# Reshaping a minibinder for a reductase C-terminal domain

The surface this binder covers is made mostly of strands, with loops and a stretch of helix around them. It belongs to a reductase C-terminal domain-containing protein from Streptomycetaceae, and the sequence here may be just one domain of that protein.

Target: MALLPADGFVAQFMTQDGGRYTEPLICWREDDTCVYGMVLHKGSLRRAEALNGFLNYRTAEEQAERRLHAVG

The binder has 78 residues and two helices.

Starting design: MKKYSKKELERILKKLERFGKKLLKQYKKAKKEYIKAEKSSSSEEILFEKFKAYQRVEGRLRVIKELMKRIEEEAKAQ

Computed backbone of the complex, before any changes:
Amino acid sequence: MALLPADGFVAQFMTQDGGRYTEPLICWREDDTCVYGMVLHKGSLRRAEALNGFLNYRTAEEQAERRLHAVG
Amino acid sequence: MKKYSKKELERILKKLERFGKKLLKQYKKAKKEYIKAEKSSSSEEILFEKFKAYQRVEGRLRVIKELMKRIEEEAKAQ
């Protein structure tokens, strides 16, 4: 198991009303089977994929790119 | 930043490469299922679920590629 830097990565979530928000990843957790993004949730480090509303991971560049794409 | 040795980073990189291959297969499958649902005029509920699955895998694939790039660069810097 390894903890990897996650600077510039975010987890994207959907609210119950269909809105979207992001949370920065604190780190990646790697093991022999997969890699998980970790976020701070209610003071605890949690797998982003285990939280309600999780959609996907994105880079900050990817997030900015999608905003630009949507405008254009 | 993490304080992993070059050897440890290379080992992690190999694991990520294996994950990437699995993820690429999932991506191709999810994309195909979405296209099929679209062509079959599936319900909006089915289309939305297939789109979410496809978008999730696409996002993970792009992210894992970026993570691998950063790990590779860190290993070179050591």

All structures and binding outcomes here are computed predictions, with nothing measured in a lab. Each round swaps residues in the current lead, the best binder so far, which is initially the starting design. Residues are the binder's unless identified as the target's.

## Round 1: tryptophan in place of Phe51

Phe51, on helix 2, makes no lasting contact with the target. Is binding gained or reduced with a larger ring?

Result: Neither; predicted binding is about the same, and the lead stays. Tryptophan finds no steady partner either.

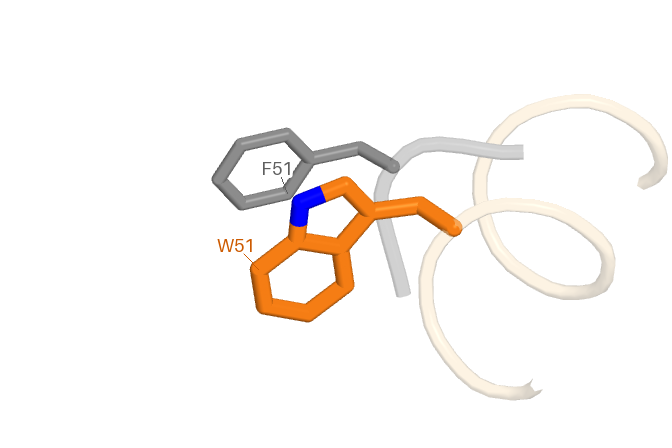
Tryptophan in place of Phe51, with the old side chain gray and the new one orange; target residues, blue in other close-ups, are too distant to appear. In every panel, a dashed line is a polar contact in that particular model; some don't hold up in repeat predictions, and the text doesn't count them.

## Round 2: glutamate in place of Gln55

Gln55, on helix 2, only grazes target Asn56. What does a negative charge here do for target engagement?

Result: Probably little, so the lead stays. Glu55 forms salt bridges with target Arg58 and Arg66, yet these bring no clear predicted gain.

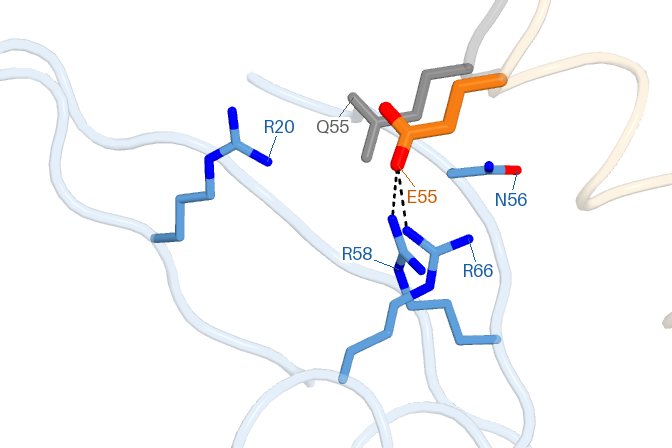
Glutamate in place of Gln55, with target Arg20, Asn56, Arg58 and Arg66.

## Round 3: asparagine in place of Lys15, lysine in place of Arg70

Lys15, on helix 1, forms salt bridges with target Glu30 and Asp32. Arg70, on helix 2, rests against target Phe9 and hydrogen-bonds to the backbone of target Asp7. Do the swaps improve complementarity?

Result: No, modelled binding is about level, and neither is kept. Asn15 hydrogen-bonds to the same acids, while Lys70 retains only the packing. A new salt bridge from Arg11 to target Glu30 may help compensate.

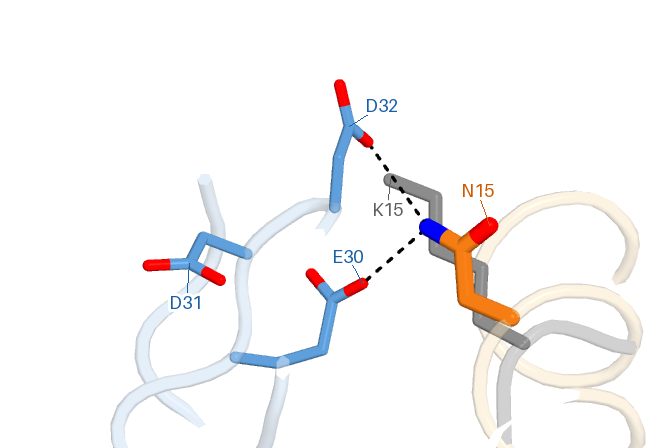
Asparagine in place of Lys15, with target Glu30, Asp31 and Asp32.

## Round 4: methionine in place of Phe48

Phe48, on helix 2, has no steady partner on the target. Is binding gained or reduced with methionine?

Result: Neither; computed binding hardly moves, and the lead stands. The flexible side chain makes no lasting contact either.

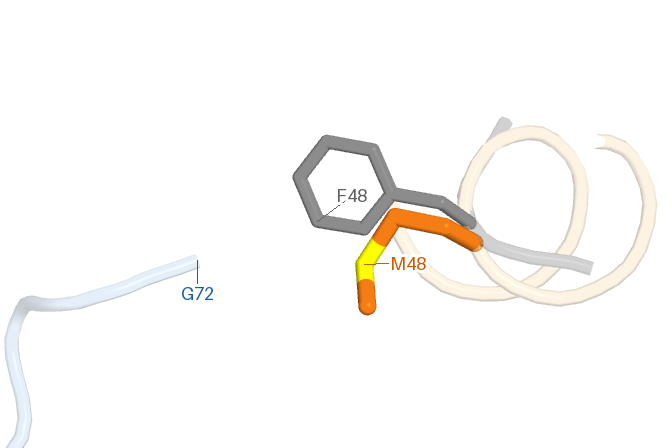
Methionine in place of Phe48, with target Gly72 and the old binder overlaid on the new pose.

## Round 5: leucine in place of Lys15, glutamine in place of Arg56

Lys15 pairs with target Glu30 and Asp32, while Arg56, on helix 2, lies against target Phe54. What happens to engagement?

Result: It probably weakens, and both swaps are dropped. The binder cannot be placed reliably, so its new contacts are unknown. Leucine's inability to pair with acids may contribute.

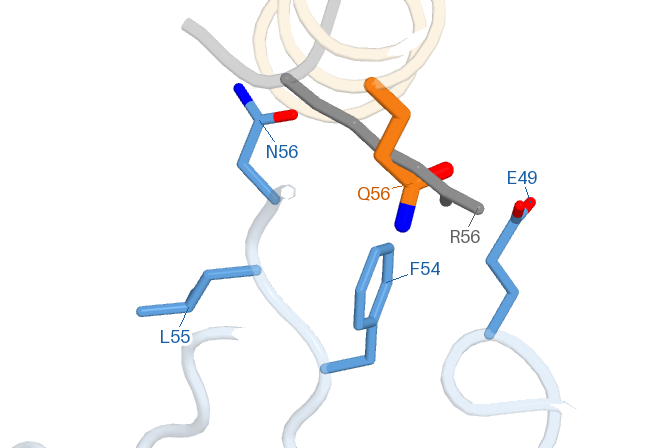
Glutamine in place of Arg56, with target Glu49, Phe54, Leu55 and Asn56.

## Round 6: glutamate in place of Lys2, threonine in place of Val63

Lys2, in the opening loop, has no steady contact. Val63, on helix 2, nestles among target Phe9, Trp28, Tyr57 and Arg58. Does this pair improve the fit?

Result: No, predicted binding worsens, and the lead stays. No dependable binding arrangement emerges. Threonine matches valine in size, but its hydroxyl may be costly to bury among aromatic rings.

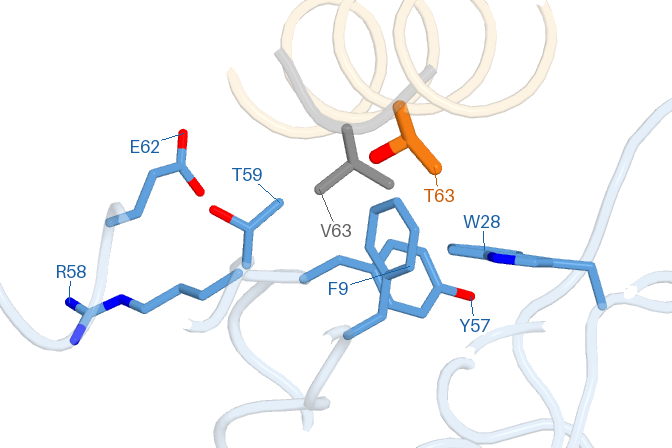
Threonine in place of Val63, with target Phe9, Trp28, Tyr57 and Arg58.

## Round 7: glutamine in place of Lys15, methionine in place of Gln55, isoleucine in place of Arg62, phenylalanine in place of Leu67

Lys15 pairs with the target's acids, and Gln55 brushes target Asn56. On helix 2, Arg62 forms a salt bridge with target Glu62, and Leu67 touches target Trp28. Is binding gained or reduced?

Result: Reduced, the prediction says, so none is kept. The binder's placement is uncertain. Lost charge pairs or crowding by the new ring could be responsible.

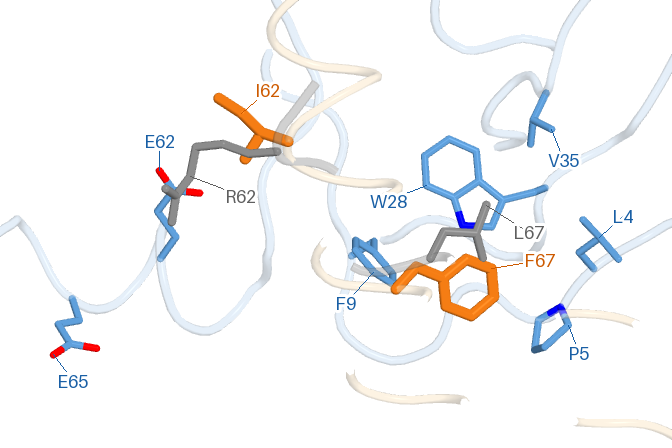
Phenylalanine in place of Leu67 and isoleucine in place of Arg62, with target Phe9, Trp28 and Glu62.

## Round 8: tyrosine in place of Phe19

Phe19, on helix 1, leans on target Cys34 and Val35. How does an added hydroxyl affect engagement?

Result: Probably very little, and the lead stays. Tyr19 keeps the same packing, apparently without a partner for its hydroxyl.

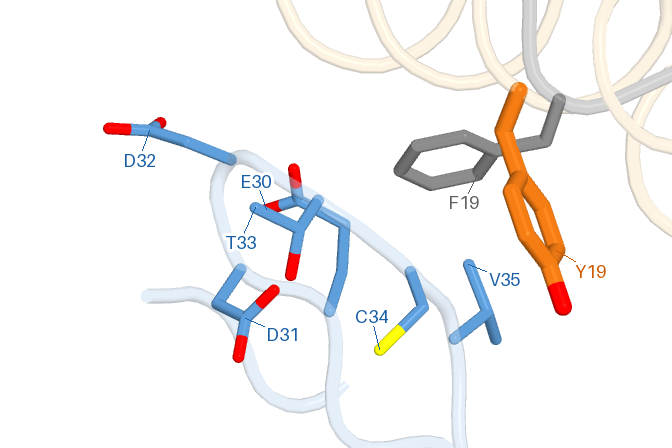
Tyrosine in place of Phe19, with target residues Glu30 through Val35.

## Round 9: arginine in place of Lys2, methionine in place of both Lys15 and Phe48, isoleucine in place of Arg70

Lys2 and Phe48 lack steady contacts. Lys15 meets target Glu30 and Asp32, and Arg70 meets target Asp7 and Phe9. Does complementarity improve?

Result: No, computed binding worsens, and the set is discarded. The modelled complex is too uncertain to read, but Met15 and Ile70 cannot supply their predecessors' polar bonds, which may matter.

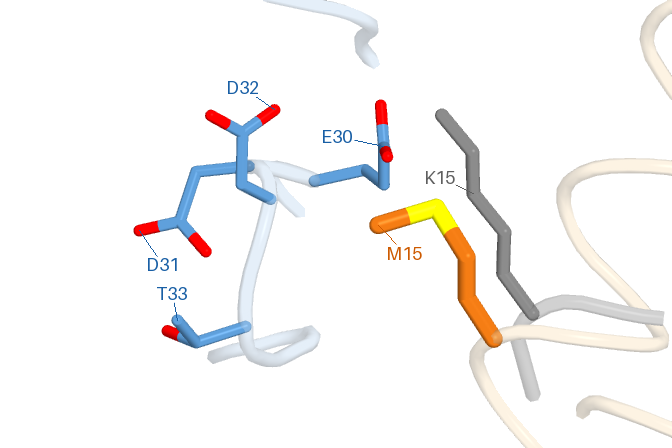
Methionine in place of Lys15, with target residues Glu30 through Thr33.

## Round 10: alanine in place of both Ser42 and Val63, tryptophan in place of Phe51, asparagine in place of Arg60

Ser42, in a loop, and Phe51 have no steady partners. Arg60, on helix 2, pairs with target Glu49 and touches target Tyr57, while Val63 sits in the target's aromatic patch. Is binding gained or reduced?

Result: Gained, by a large predicted margin. All four swaps enter the current lead.

Asn60 hydrogen-bonds to the backbone of target Tyr57, and Ala63 still touches target Phe9, Trp28 and Tyr57. Trp51 and Phe48 now reach target Met14, while Ala42 stays unengaged. Since Trp51 alone changes little, the shorter side chains at 60 and 63 may let helix 2 settle into reach. No single swap can take the credit.

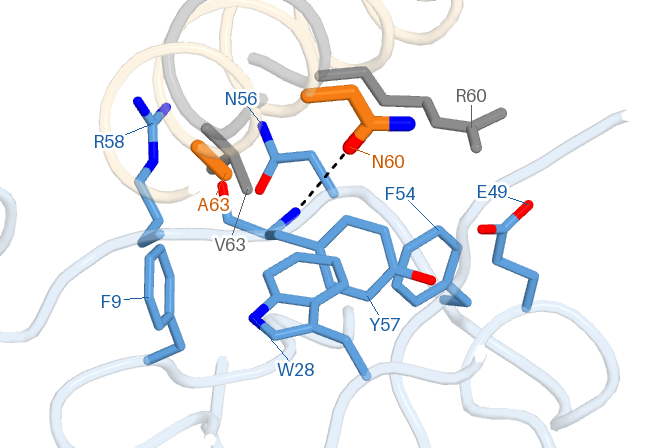
Alanine in place of Val63 and asparagine in place of Arg60, with target Phe9, Trp28, Glu49 and Tyr57.

## Round 11: glutamate in place of Leu16, methionine in place of both Leu24 and Phe48, aspartate in place of Arg62

On helix 1, Leu16 touches target Val35, and Leu24 has no lasting contact. Phe48 meets target Met14. Arg62 pairs with target Glu62 but lies near target Arg58 and Arg66. What follows for engagement?

Result: Probably no real change, so the lead stands. Glu16 hydrogen-bonds to the backbone of target Val35, but Met48 only skims target Met14. Asp62 pairs with target Arg58 while facing the like charge of target Glu62. Gains and losses may cancel.

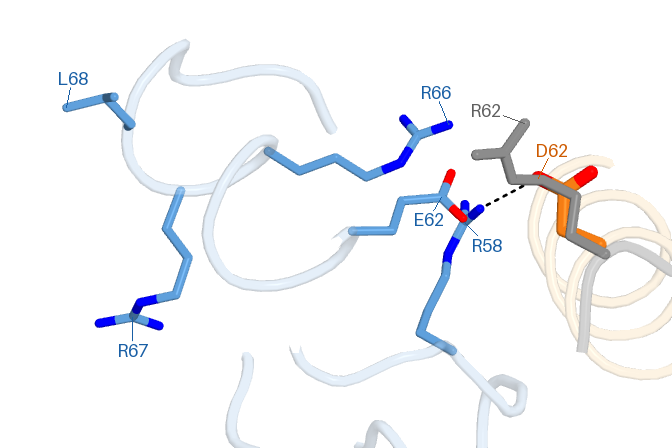
Aspartate in place of Arg62, with target Arg58, Glu62 and Arg66.

## Round 12: glutamine in place of Phe19

The Phe19 ring lies against target Cys34 and Val35. Does an amide improve complementarity?

Result: Yes, predicted binding improves greatly, and Gln19 joins the current lead. It still touches target Cys34 and adds a hydrogen bond to the backbone of target Val35. Nearby, Ile12 gains contact with target Glu30, and Lys15 with target Thr33 and Cys34. The amide probably satisfies a backbone group that neither phenylalanine nor tyrosine bonds to.

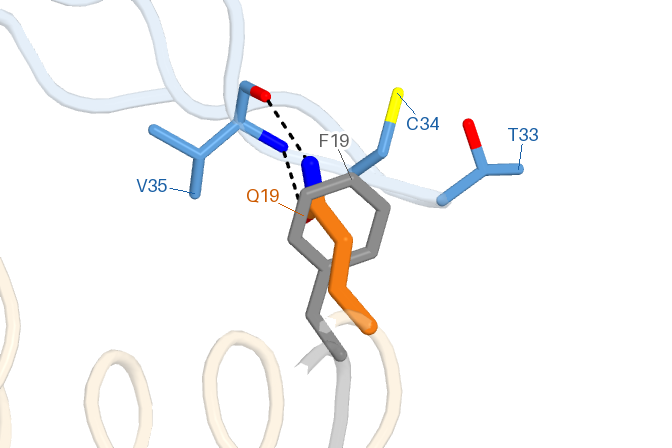
Glutamine in place of Phe19, with target Thr33, Cys34 and Val35.

## Round 13: phenylalanine in place of Gln19, glycine in place of Asn60

Gln19 and Asn60 hydrogen-bond to the target's backbone at Val35 and Tyr57, respectively. Is binding gained or reduced?

Result: Sharply reduced in the prediction, and the lead stays. Both bonds vanish: Phe19 offers only packing, and Gly60 hardly reaches target Tyr57. Undoing round 12 likely explains much of the drop, leaving glycine's share unclear.

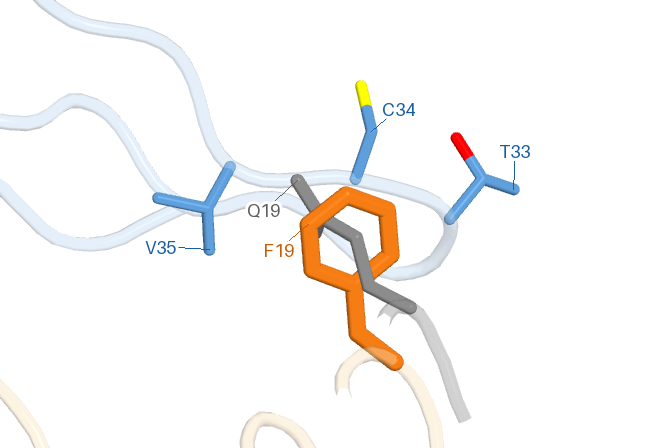
Phenylalanine in place of Gln19, with target Thr33, Cys34 and Val35.

## Round 14: tyrosine in place of Leu16, glutamine in place of Arg70

Leu16 contacts target Val35, while Arg70 contacts target Phe9 and the backbone of target Asp7. What is the consequence for engagement?

Result: Probably much weaker engagement, so neither is kept. There is no trustworthy bound structure. Tyrosine may be too bulky, or glutamine too short to do arginine's job.

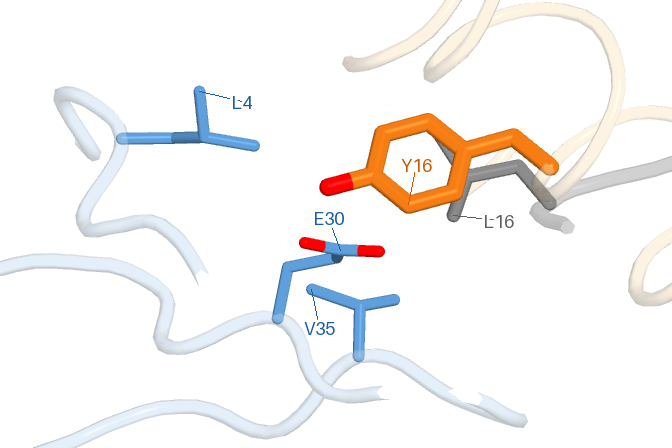
Tyrosine in place of Leu16, with target Leu4, Glu30 and Val35.

## Round 15: leucine in place of Tyr4, tyrosine in place of Gln19, lysine in place of Ser40, aspartate in place of Glu45

Tyr4, in the opening loop, touches target Ala2 and Leu4 and bonds to the backbone of target Leu3. Gln19 bonds to target Val35. Ser40 on helix 1 and Glu45 on helix 2 lack steady contacts. Does the fit improve?

Result: No, modelled binding worsens, and the lead holds. The new leucine keeps the packing without the hydrogen bond, and the other new residues make no lasting contact. Losing the bonds to the target's backbone is the likely cost.

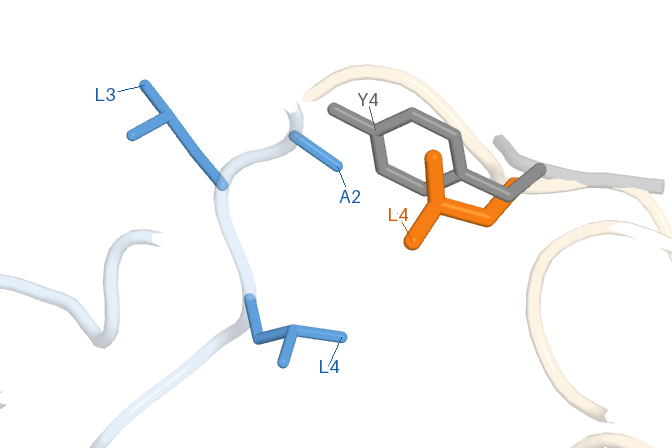
Leucine in place of Tyr4, with target Ala2, Leu3 and Leu4.

## Round 16: lysine in place of Arg62

Arg62 forms a salt bridge with target Glu62. Is binding gained or reduced with lysine?

Result: Neither; expected binding is similar, and arginine stays. Lys62 loses the bridge and sits near positive target Arg66, which suggests the bridge contributes little.

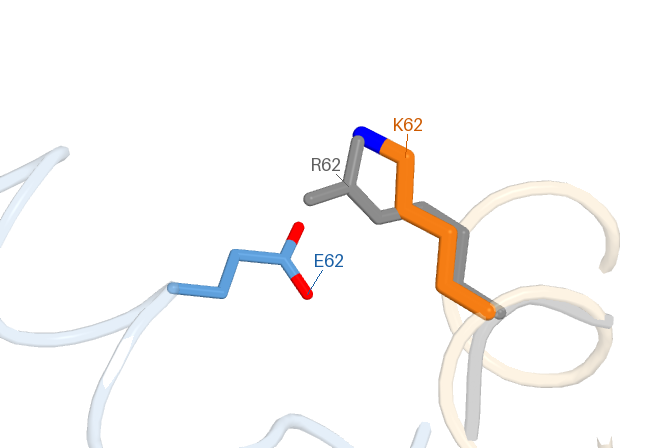
Lysine in place of Arg62, with target Glu62.

## Round 17: glutamine in place of Met1, proline in place of Gly59, lysine in place of Arg62, aspartate in place of Glu66

Met1, in the opening loop, covers target Leu3, Leu4, Pro5 and Cys27. On helix 2, Gly59 skims target Asn56 and Tyr57, Arg62 pairs with target Glu62, and Glu66 touches target Phe9 and Thr59. How does engagement respond?

Result: It is probably far weaker, and the set is dropped. Gln1 disengages and Lys62 loses the bridge, while Asp66 keeps its neighbours. Pro59 touches target Asn56 but may distort the helix, which would fit Phe48 leaving target Met14. The lost methionine packing could matter too.

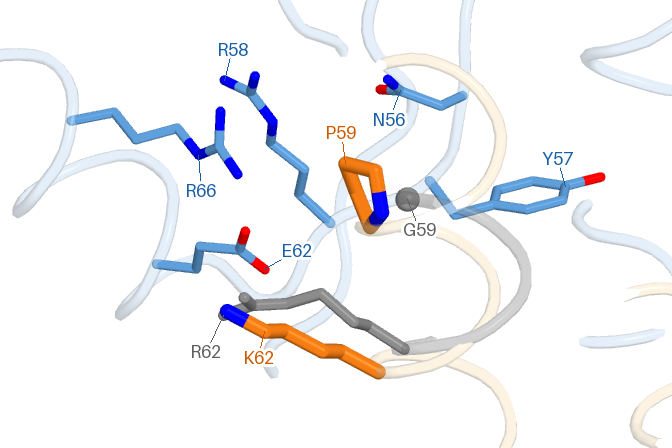
Proline in place of Gly59 and lysine in place of Arg62, with target Asn56, Tyr57 and Glu62.

## Round 18: tyrosine in place of Arg62, aspartate in place of Ala63

Arg62 pairs with target Glu62, and Ala63 sits against target Phe9. Do these swaps improve complementarity?

Result: No, predicted binding is far worse, and the lead stays. The binder has no reliable placement. Burying a charge in the target's aromatic patch is a plausible cause, though tyrosine may contribute.

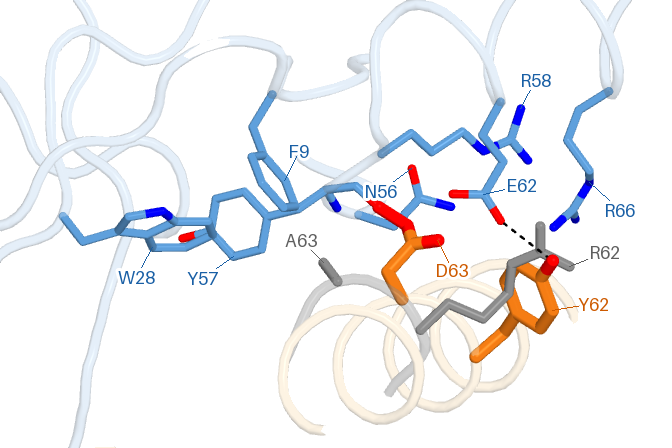
Aspartate in place of Ala63 and tyrosine in place of Arg62, with target Phe9, Trp28, Tyr57 and Glu62.

## Round 19: glutamate in place of Gln55, aspartate in place of Glu58

Gln55 now makes a backbone hydrogen bond with target Asn56. Glu58, also on helix 2, has no steady partner. Is binding gained or reduced?

Result: Gained, according to the prediction, and both enter the current lead. Glu55 keeps the hydrogen bond, touches target Leu55 and forms salt bridges with target Arg20, Arg58 and Arg66. Asp58 also pairs with target Arg58 and Arg66, apparently outweighing its closeness to target Glu62. Glu55 alone is neutral in round 2, so the gain may depend on Asp58 or on the swaps adopted since.

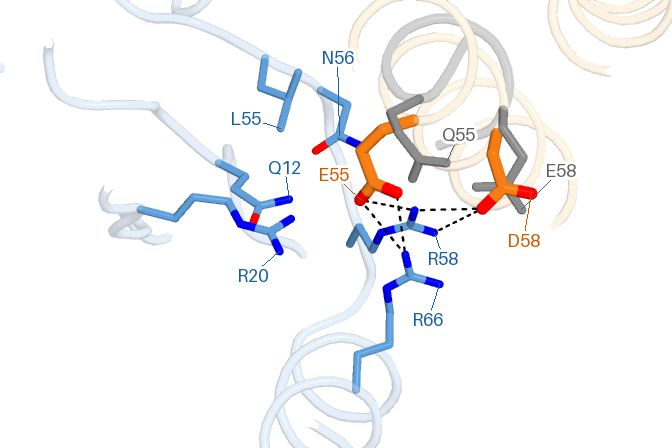
Glutamate in place of Gln55 and aspartate in place of Glu58, with target Arg20, Asn56, Arg58 and Arg66.

## The resulting design

The round 19 design is the best overall, with predicted binding far better than the start. It carries Gln19, Ala42, Trp51, Glu55, Asp58, Asn60 and Ala63.

Final design: MKKYSKKELERILKKLERQGKKLLKQYKKAKKEYIKAEKSSASEEILFEKWKAYERVDGNLRAIKELMKRIEEEAKAQ

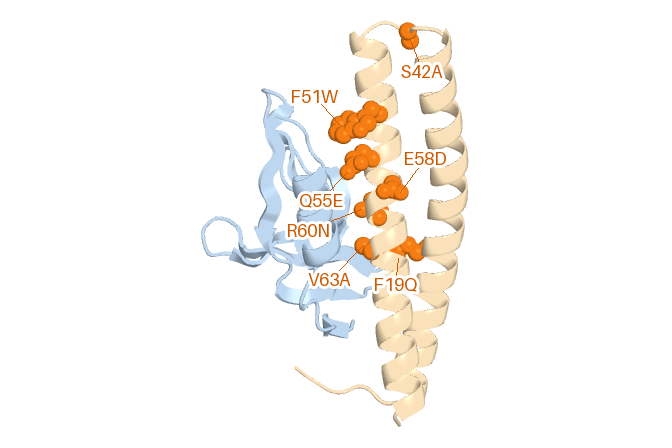
The final complex, with the target pale blue, the binder pale orange and side chains that differ from the start as orange spheres.

## What this target wants

The predictions favor side chains that hydrogen-bond to the target's backbone. The clearest case is Gln19 with target Val35, and Asn60 and Tyr4 follow the same pattern, though neither is tested alone. They also favor a small nonpolar residue at binder position 63 against the target's aromatic patch, and acids at 55 and 58 facing the target's arginines. In the best design, Phe48 and Trp51 cover target Met14, while Met1, Leu16 and Leu67 add hydrophobic packing.

Beside target Glu30 and Asp32, binder position 15 accepts lysine or asparagine, whereas designs with leucine, methionine or glutamine there fare worse. Position 62 looks more forgiving. The predictions argue against a ring at 19 and, more tentatively because these swaps come with others, against a polar or charged residue at 63, tyrosine at 16 and proline at 59.